# Mutating a minibinder against UniProt Q9ZU90

The target is the protein with UniProt accession Q9ZU90.

Target sequence: MKTELEEEEEEEWRSVHEVLLIVLPYLHSLFELLSMIRVSRSLRDAIRDETALWTKLVIEPPLSSRLTDDILSEFSSKSAGKLKTLILRQCLMVTNKGLRRVVDANPLITKIIVPGCSGLTPEGIMECVESLSKNNHKLETLHINGVNGFTKQHLSALYTYLSSEGTIDLEVCPKCDEVRMIPSCSRESCNQKQRKCRGCWLCIPRCAECAVCLVGSDTESQEAACGNDDVLCLECWLVLPKCRFCNKPYCTNHSSRRHEIAITDAASRPSFECEACYYRAGTNPYEVDYQI

Starting binder: TDQERINDYMQEANELQDEGNYELAVLMFFLAIFISREHNDKTMVAQIYNRLATLFSQMGNHEIAIWWYRFALDVATELGDQETIQDVRDELERIKSQHE

Structure prediction before any mutation:
Amino acid sequence: MKTELEEEEEEEWRSVHEVLLIVLPYLHSLFELLSMIRVSRSLRDAIRDETALWTKLVIEPPLSSRLTDDILSEFSSKSAGKLKTLILRQCLMVTNKGLRRVVDANPLITKIIVPGCSGLTPEGIMECVESLSKNNHKLETLHINGVNGFTKQHLSALYTYLSSEGTIDLEVCPKCDEVRMIPSCSRESCNQKQRKCRGCWLCIPRCAECAVCLVGSDTESQEAACGNDDVLCLECWLVLPKCRFCNKPYCTNHSSRRHEIAITDAASRPSFECEACYYRAGTNPYEVDYQI
Amino acid sequence: TDQERINDYMQEANELQDEGNYELAVLMFFLAIFISREHNDKTMVAQIYNRLATLFSQMGNHEIAIWWYRFALDVATELGDQETIQDVRDELERIKSQHE
């Protein structure tokens, strides 16, 4: 016969498990999973036993900066060969060898999304996709923007391995004839006409935040703090936080470059100093963020 | 109603955290964060990230706490929320000084 205390602990445990089942379908990133498994042994065991969680592996900043081939192999092994979706964002330390290892161990992968993984090459991607094509398997999604050196021949060959509705995030740019990512433009004027704005980032000036084209009579660009001639449309410029000194914003992708300023009246002033203004003041960069 | 559910989850999570029931507290914070994300309530998302970071810091999981603080800092910076930015920086500095 259980004591009242033991019965209360069992009821509390069941309540935790019930809430966990509600949360599980919404967990997407590896970091969220790692956070939960470090809370308690009970959560670790429950998550380990839920095999559906391990069909998708999502690694993105800030965790992506620490991901090596060996670490990637260790985490992907938790899927026990059942991985279907692999998302690696800005994983600069992952190489062709690391990606190939995951693909070889997971023949059911239908989605490979590796934006900004500059350690990969077209040849490495081709080998992974060829390996997956065995046994009449069809890849559905291949996002490889940020991998340099794709040719038209690579793109043509990749499409032979995809399903009939499969997508690749690169295409032949109609302006420069190179294989590039061609951003969508949400301007109504571009949707209503034969597109003069259809082209890659090198051919068409675009807002660094929302990718709308900045060509035509109603588009004046606004200067961003990001550097490298990055510009913004007026709408994005108006809503993005501005440097306290030069009134220029970073786009969201470059927001980590902000030098945050000690407490001020937040209701009345911009909250940060951009790199250009920071270095003009003659101080060294503050390097505290990722040394843990 | 969804706002009321977010507020209820946050209050319950804070109480559970104060009681040391970190299992349920984390789960309640995740429920709040998922609803907040669906409504694009970035102010609430930043608050919940900050609470998660504090919870993991209390548990001694400082590496995880630092990453949740960084997520909070990213969203607060996007919003221009100077008070949250400074609070997060202060907590990051506190963690680093305690473990050097």

All structures and binding outcomes here are predictions from modeled complexes, not measurements.

## I to F at position 64

Does I to F at binder position 64 hurt binding?

Result: No, predicted binding is essentially unchanged. In helix 4, I64 rests against target S35 and R38. The larger ring also reaches target F31 and L34, but binder N61 loses its hydrogen bond to the R38 backbone, possibly offsetting the gain. The parent, meaning the best design so far, remains the starting binder.

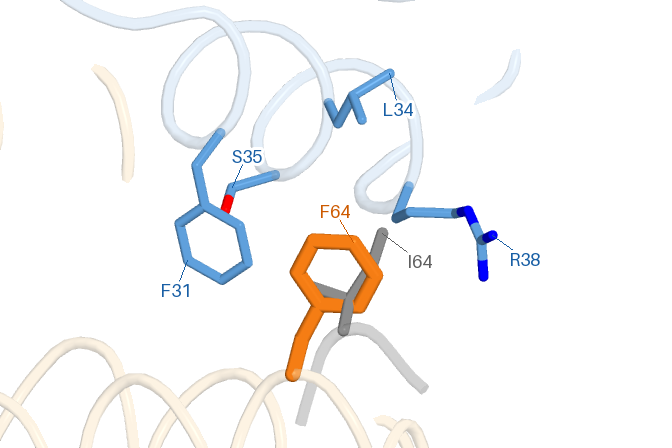
I to F at position 64 beside target F31, L34, S35 and R38, with the old side chain gray, the new one orange and target residues blue. Throughout, dashed lines are the polar contacts of just the one model drawn; the text goes by what most predictions agree on, which may be fewer bonds.

## I to M at position 33, I to L at 64

Does this pair improve binding to the target?

Result: No, it is roughly neutral in the model. Binder M33 only grazes target E32, where I33 has no steady contact. Binder L64 keeps target R38 and trades S35 for F31, while the binder's N61 hydrogen bond again disappears. Neither mutation is kept.

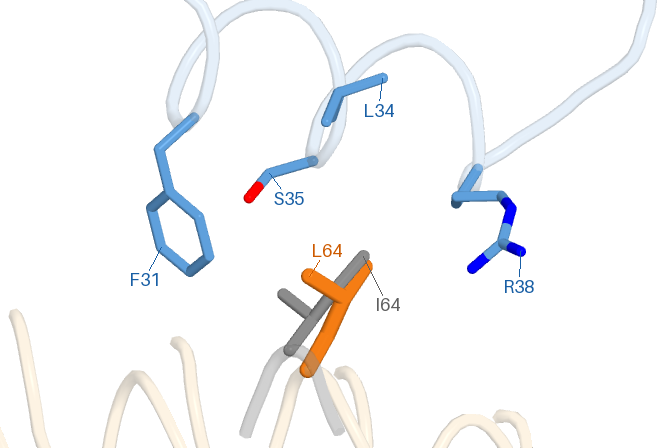
I to L at position 64, with target F31, L34, S35 and R38.

## V to I at position 45, I to L at 48, L to I at 55, I to L at 64

What's the binding verdict on these mutations?

Result: Favorable, with slightly stronger predicted binding. Binder L64 adds target F31 while retaining S35 and R38, although binder N61 loses its hydrogen bond. Positions 45, 48 and 55 in helix 3 have no lasting target contact before or after, but might adjust the binder's own packing. No single mutation can take the credit. This mutant becomes the parent.

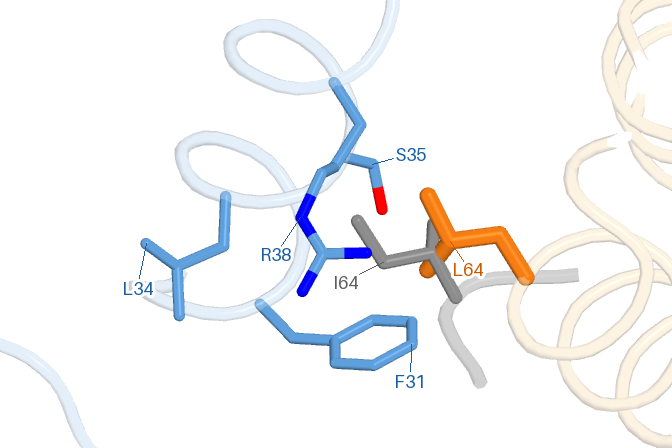
I to L at position 64, with target F31, L34, S35 and R38.

## W to Y at position 67, F to L at 71

Do these helix 4 mutations hurt binding?

Result: No, computed binding is about the same. Binder Y67 keeps the tryptophan's contacts with target F31 and P62 and adds a hydrogen bond to R66. The smaller binder L71 holds target F31 but gives up P62. Gains and losses may cancel, and the parent stays.

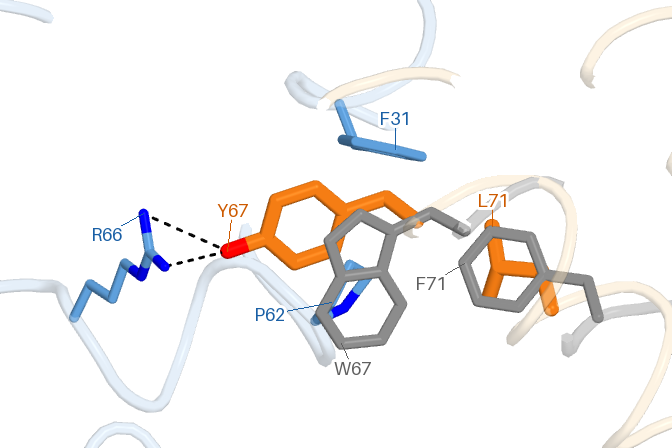
W to Y at position 67 and F to L at 71, with target F31, P62 and R66.

## I to E at position 45

Does I to E at position 45 improve binding?

Result: No, it is predicted to be roughly neutral. Neither side chain steadily touches the target, which may be why a charge is tolerated. Elsewhere, binder T77 and R89 lose their polar links to target E260 at no evident cost. The parent keeps I45.

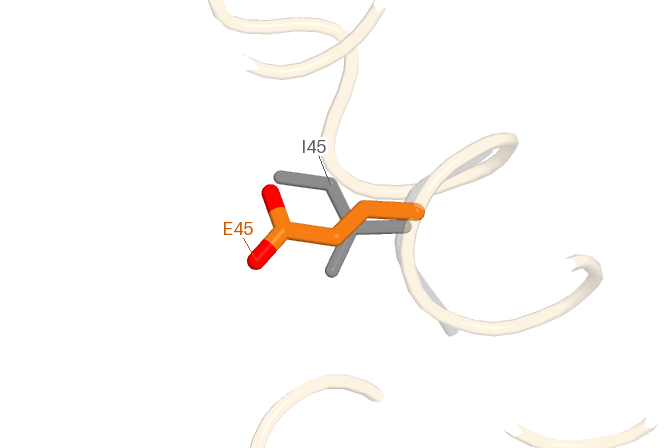
I to E at position 45, with no target residue near enough to draw.

## F to H at position 30, T to S at 77

What's the binding verdict on this pair?

Result: Indifferent, with no real change predicted. In helix 2, H30 preserves the phenylalanine's packing against target E32 and M36 and adds L27, suggesting that a more polar ring can serve. Binder S77 hydrogen-bonds through backbone to target R258 but lacks the threonine's bond to E260. Both mutations are dropped.

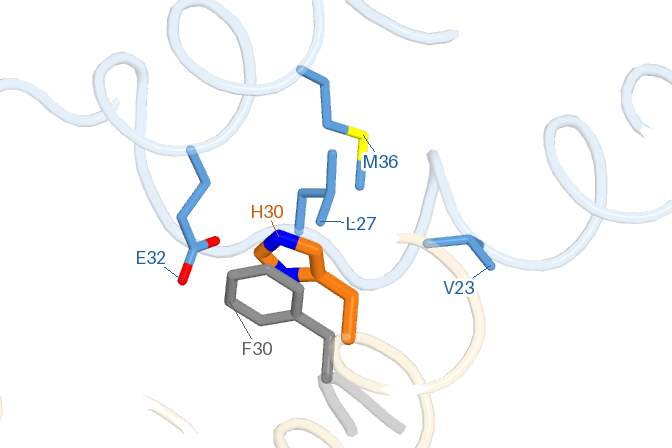
F to H at position 30, with target V23, L27, E32 and M36.

## L to F at position 64

Does L to F at position 64 hurt binding?

Result: No, it is predicted to help. Binder F64 retains target F31, S35 and R38 and adds L34, so the ring probably covers this patch more fully. Binder E23 and L27 also gain contacts with target V39 and V16, respectively.

The same ring is neutral in the starting binder, perhaps because there it costs the N61 hydrogen bond, which this parent already lacks. F64 is carried forward.

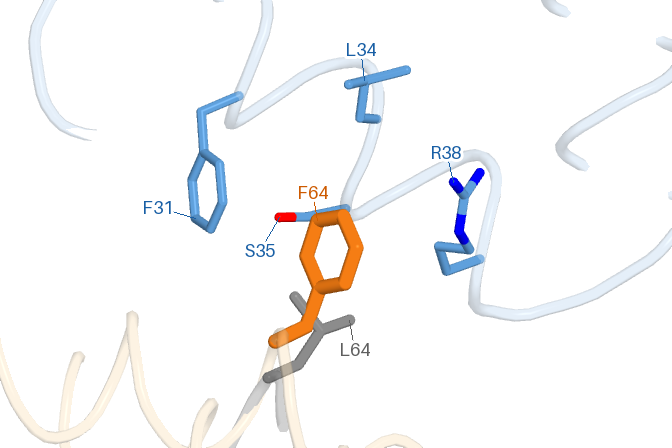
L to F at position 64, with target F31, L34, S35 and R38.

## N to E at position 61, W to Y at 67

Do these mutations improve binding?

Result: No, modeled binding hardly moves. Binder loop residue N61 only brushes target R38, whereas the negative E61 forms a salt bridge with it. Binder Y67 again hydrogen-bonds to target R66. Hydrophobic contacts lost elsewhere, on target V16, V19 and F31, may offset these gains. The parent stands.

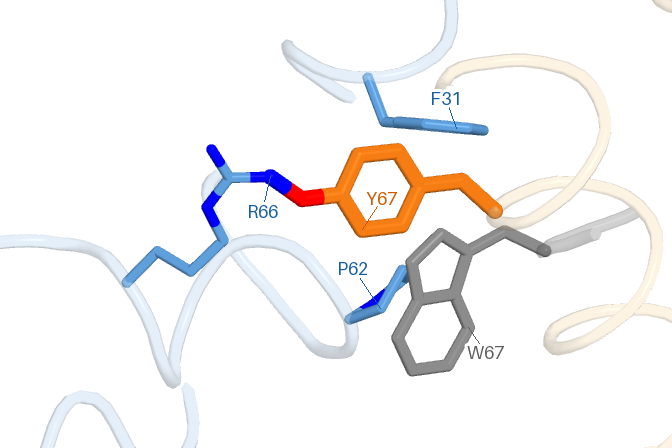
W to Y at position 67, with target F31, P62 and R66.

## T to A at position 77, E to K at 78

What's the binding verdict on changing these helix 4 neighbors?

Result: Indifferent, with similar binding expected. Binder A77 keeps the backbone hydrogen bond to target R258, which evidently needs no threonine hydroxyl, and shifts its packing to S255. Binder K78 lies against target T252 and S255, where E78 makes only glancing contacts. Neither is adopted.

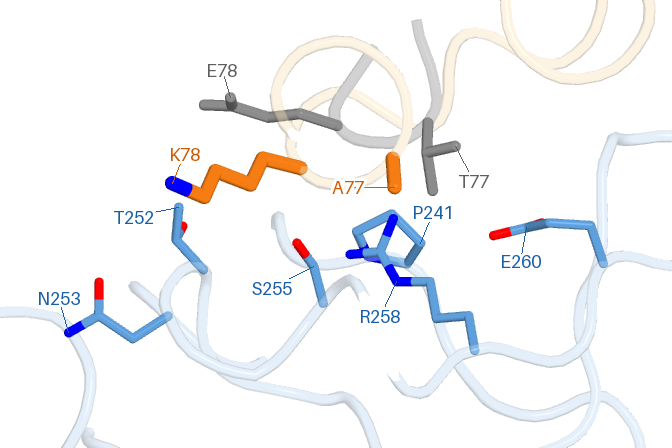
T to A at position 77 and E to K at 78, near target T252, S255 and R258.

## L to M at position 24, N to E at 61, F to L at 71

Does this combination hurt binding?

Result: No, it slightly helps predicted binding. In helix 2, M24 touches target V16 and V19 just as leucine does. Binder E61 turns a marginal contact with target R38 into a salt bridge. Binder L71 keeps target F31 and releases P62, while binder W67 gains target L63 and R66.

A smaller neighbor may let the tryptophan settle closer, but the individual contributions cannot be separated. All three mutations enter the parent.

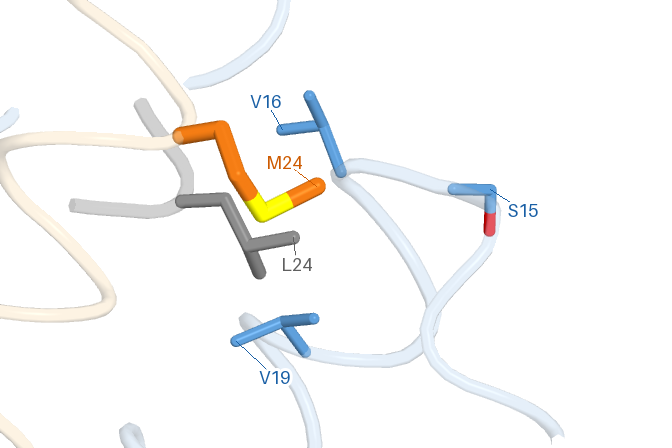
L to M at position 24, with target S15, V16 and V19.

## M to L at position 59, I to E at 66, K to E at 96

Does this mutant bind the target better?

Result: No, the computed effect is roughly neutral. In helix 3, L59 takes over the methionine's contact with target V39. Binder positions 66 and 96 make no steady target contact in either form, so the new charges find no partner there. The parent is retained.

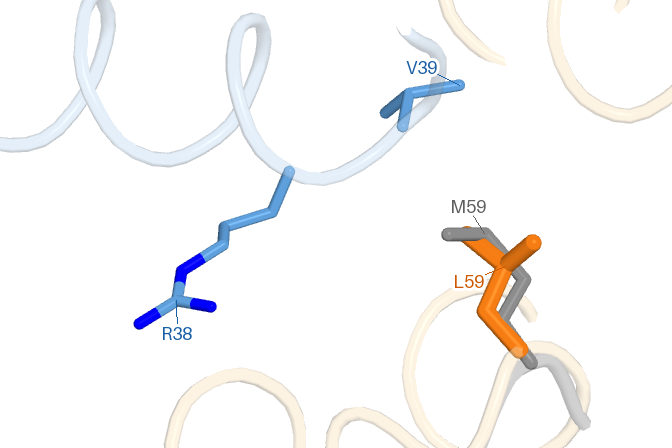
M to L at position 59, with target R38 and V39.

## F to I at position 30, F to E at 64, I to R at 85

What's the binding verdict on this combination?

Result: Unfavorable, with far weaker predicted binding. The mutant cannot be placed reliably, so its contacts are unknown. In the parent, F30 covers target L27, E32 and M36, F64 covers target F31, L34, S35 and R38, and I85 touches target E260.

Removing both rings and putting a charge beside hydrophobic target F31 and L34 plausibly disrupts the interface, though no mutation can be blamed alone. None is kept.

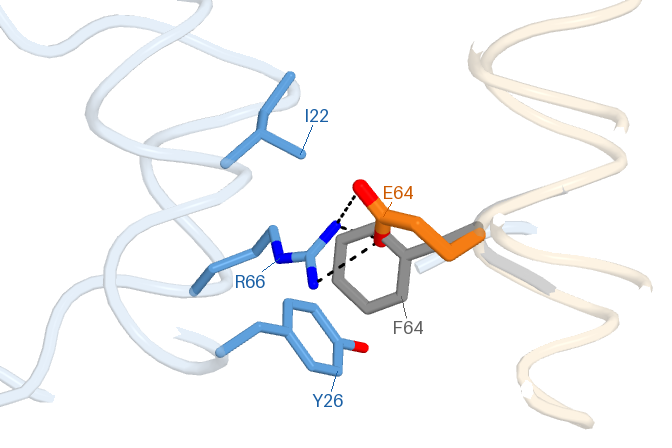
F to E at position 64, with the parent overlaid on the mutant's pose and target I22, Y26 and R66 drawn.

## I to L at position 33, R to Q at 70, I to F at 85

Do these mutations hurt binding?

Result: No, expected binding is essentially unchanged. Binder positions 33 and 70 lack steady target contacts either way. In helix 5, F85 leans on target P270 instead of E260, while binder T77 loses its backbone hydrogen bond to target R258. The exchange appears even, and the parent stays.

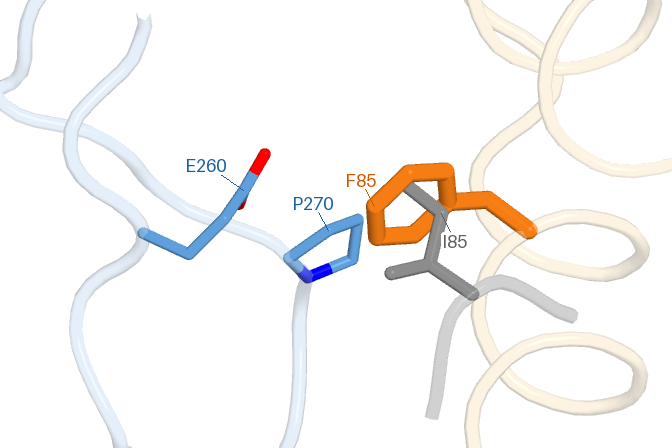
I to F at position 85, with target E260 and P270.

## M to L at position 59

Does M to L at position 59 improve binding on its own?

Result: No, it is about neutral in the prediction. Both side chains sit against target V39, suggesting that either medium-sized hydrophobic residue suits this small nonpolar partner. The parent keeps M59.

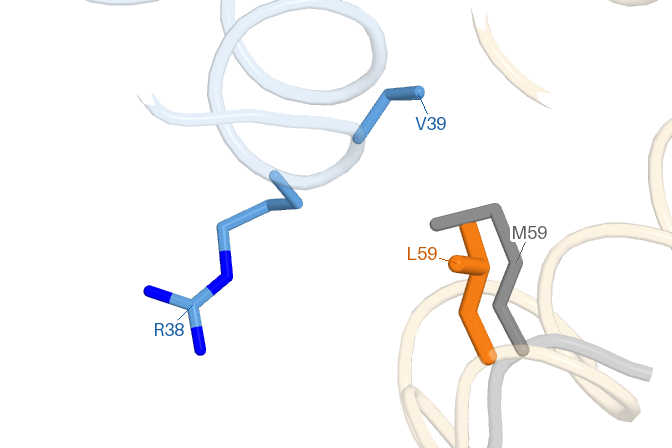
M to L at position 59, with target R38 and V39.

## M to L at position 59, I to F at 85

What's the binding verdict on pairing these mutations?

Result: Indifferent, with no real change computed. Binder L59 maintains the contact with target V39, and position 85 swaps target E260 for I263 and P270. These nonpolar partners should suit a ring, but the renewed loss of binder T77's hydrogen bond to target R258 may cancel the benefit. The parent is unchanged.

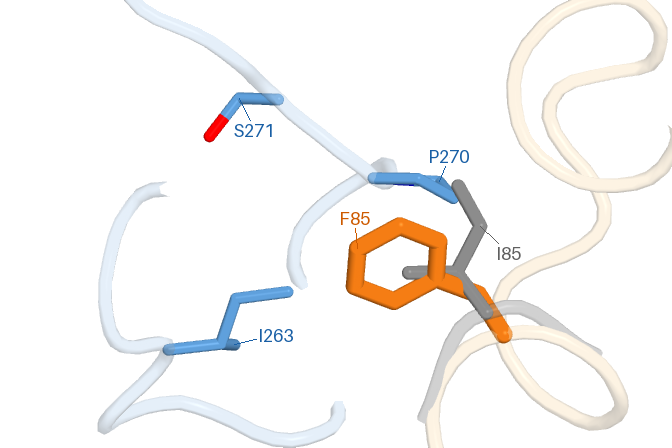
I to F at position 85, with the parent overlaid on the mutant's pose and target I263, P270 and S271 drawn.

## What this target wants from a binder

The best design is the mutant that introduces M24, E61 and L71, inheriting I45, L48, I55 and F64. Its predicted binding is far better than the starting binder's, and its interface is modeled with confidence.

Final binder: TDQERINDYMQEANELQDEGNYEMAVLMFFLAIFISREHNDKTMIAQLYNRLATIFSQMGEHEFAIWWYRLALDVATELGDQETIQDVRDELERIKSQHE

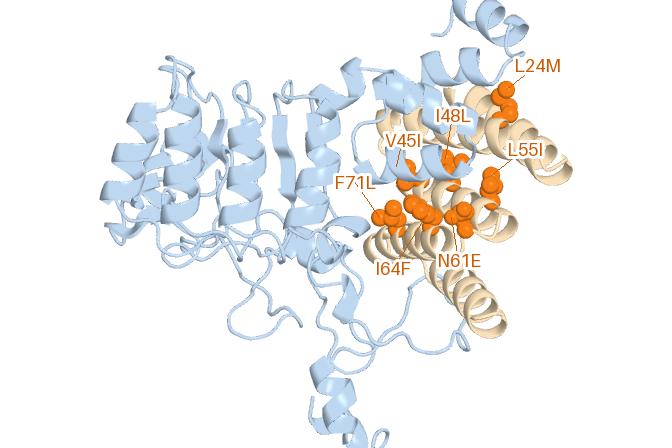
The final complex, with the target pale blue, the binder pale orange and side chains that differ from the start as orange spheres.

The predictions favor a broad hydrophobic face. Binder M24, L27, M28, F30, L31 and F34 in helix 2 cover target V16, V19, L20, V23, Y26, L27 and M36. Binder V26, F56 and M59 meet target V39, while binder F64, W67, W68 and L71 gather around target F31. Many of these positions are never varied, so their importance is inferred from contacts.

The clearest preference is for phenylalanine over leucine at position 64. Position 59 accepts methionine or leucine. Within combined mutants, position 30 accepts phenylalanine or histidine, and position 67 tryptophan or tyrosine. Around this face, the favored design pairs opposite charges: binder R37, E61 and E63 with target E32, R38 and R66, respectively.

The predictions argue against removing the rings at positions 30 and 64 while adding charges at 64 and 85. They show little reward for the changes tried at 77 and 78 or for a ring at 85, and an added contact does not guarantee stronger predicted binding.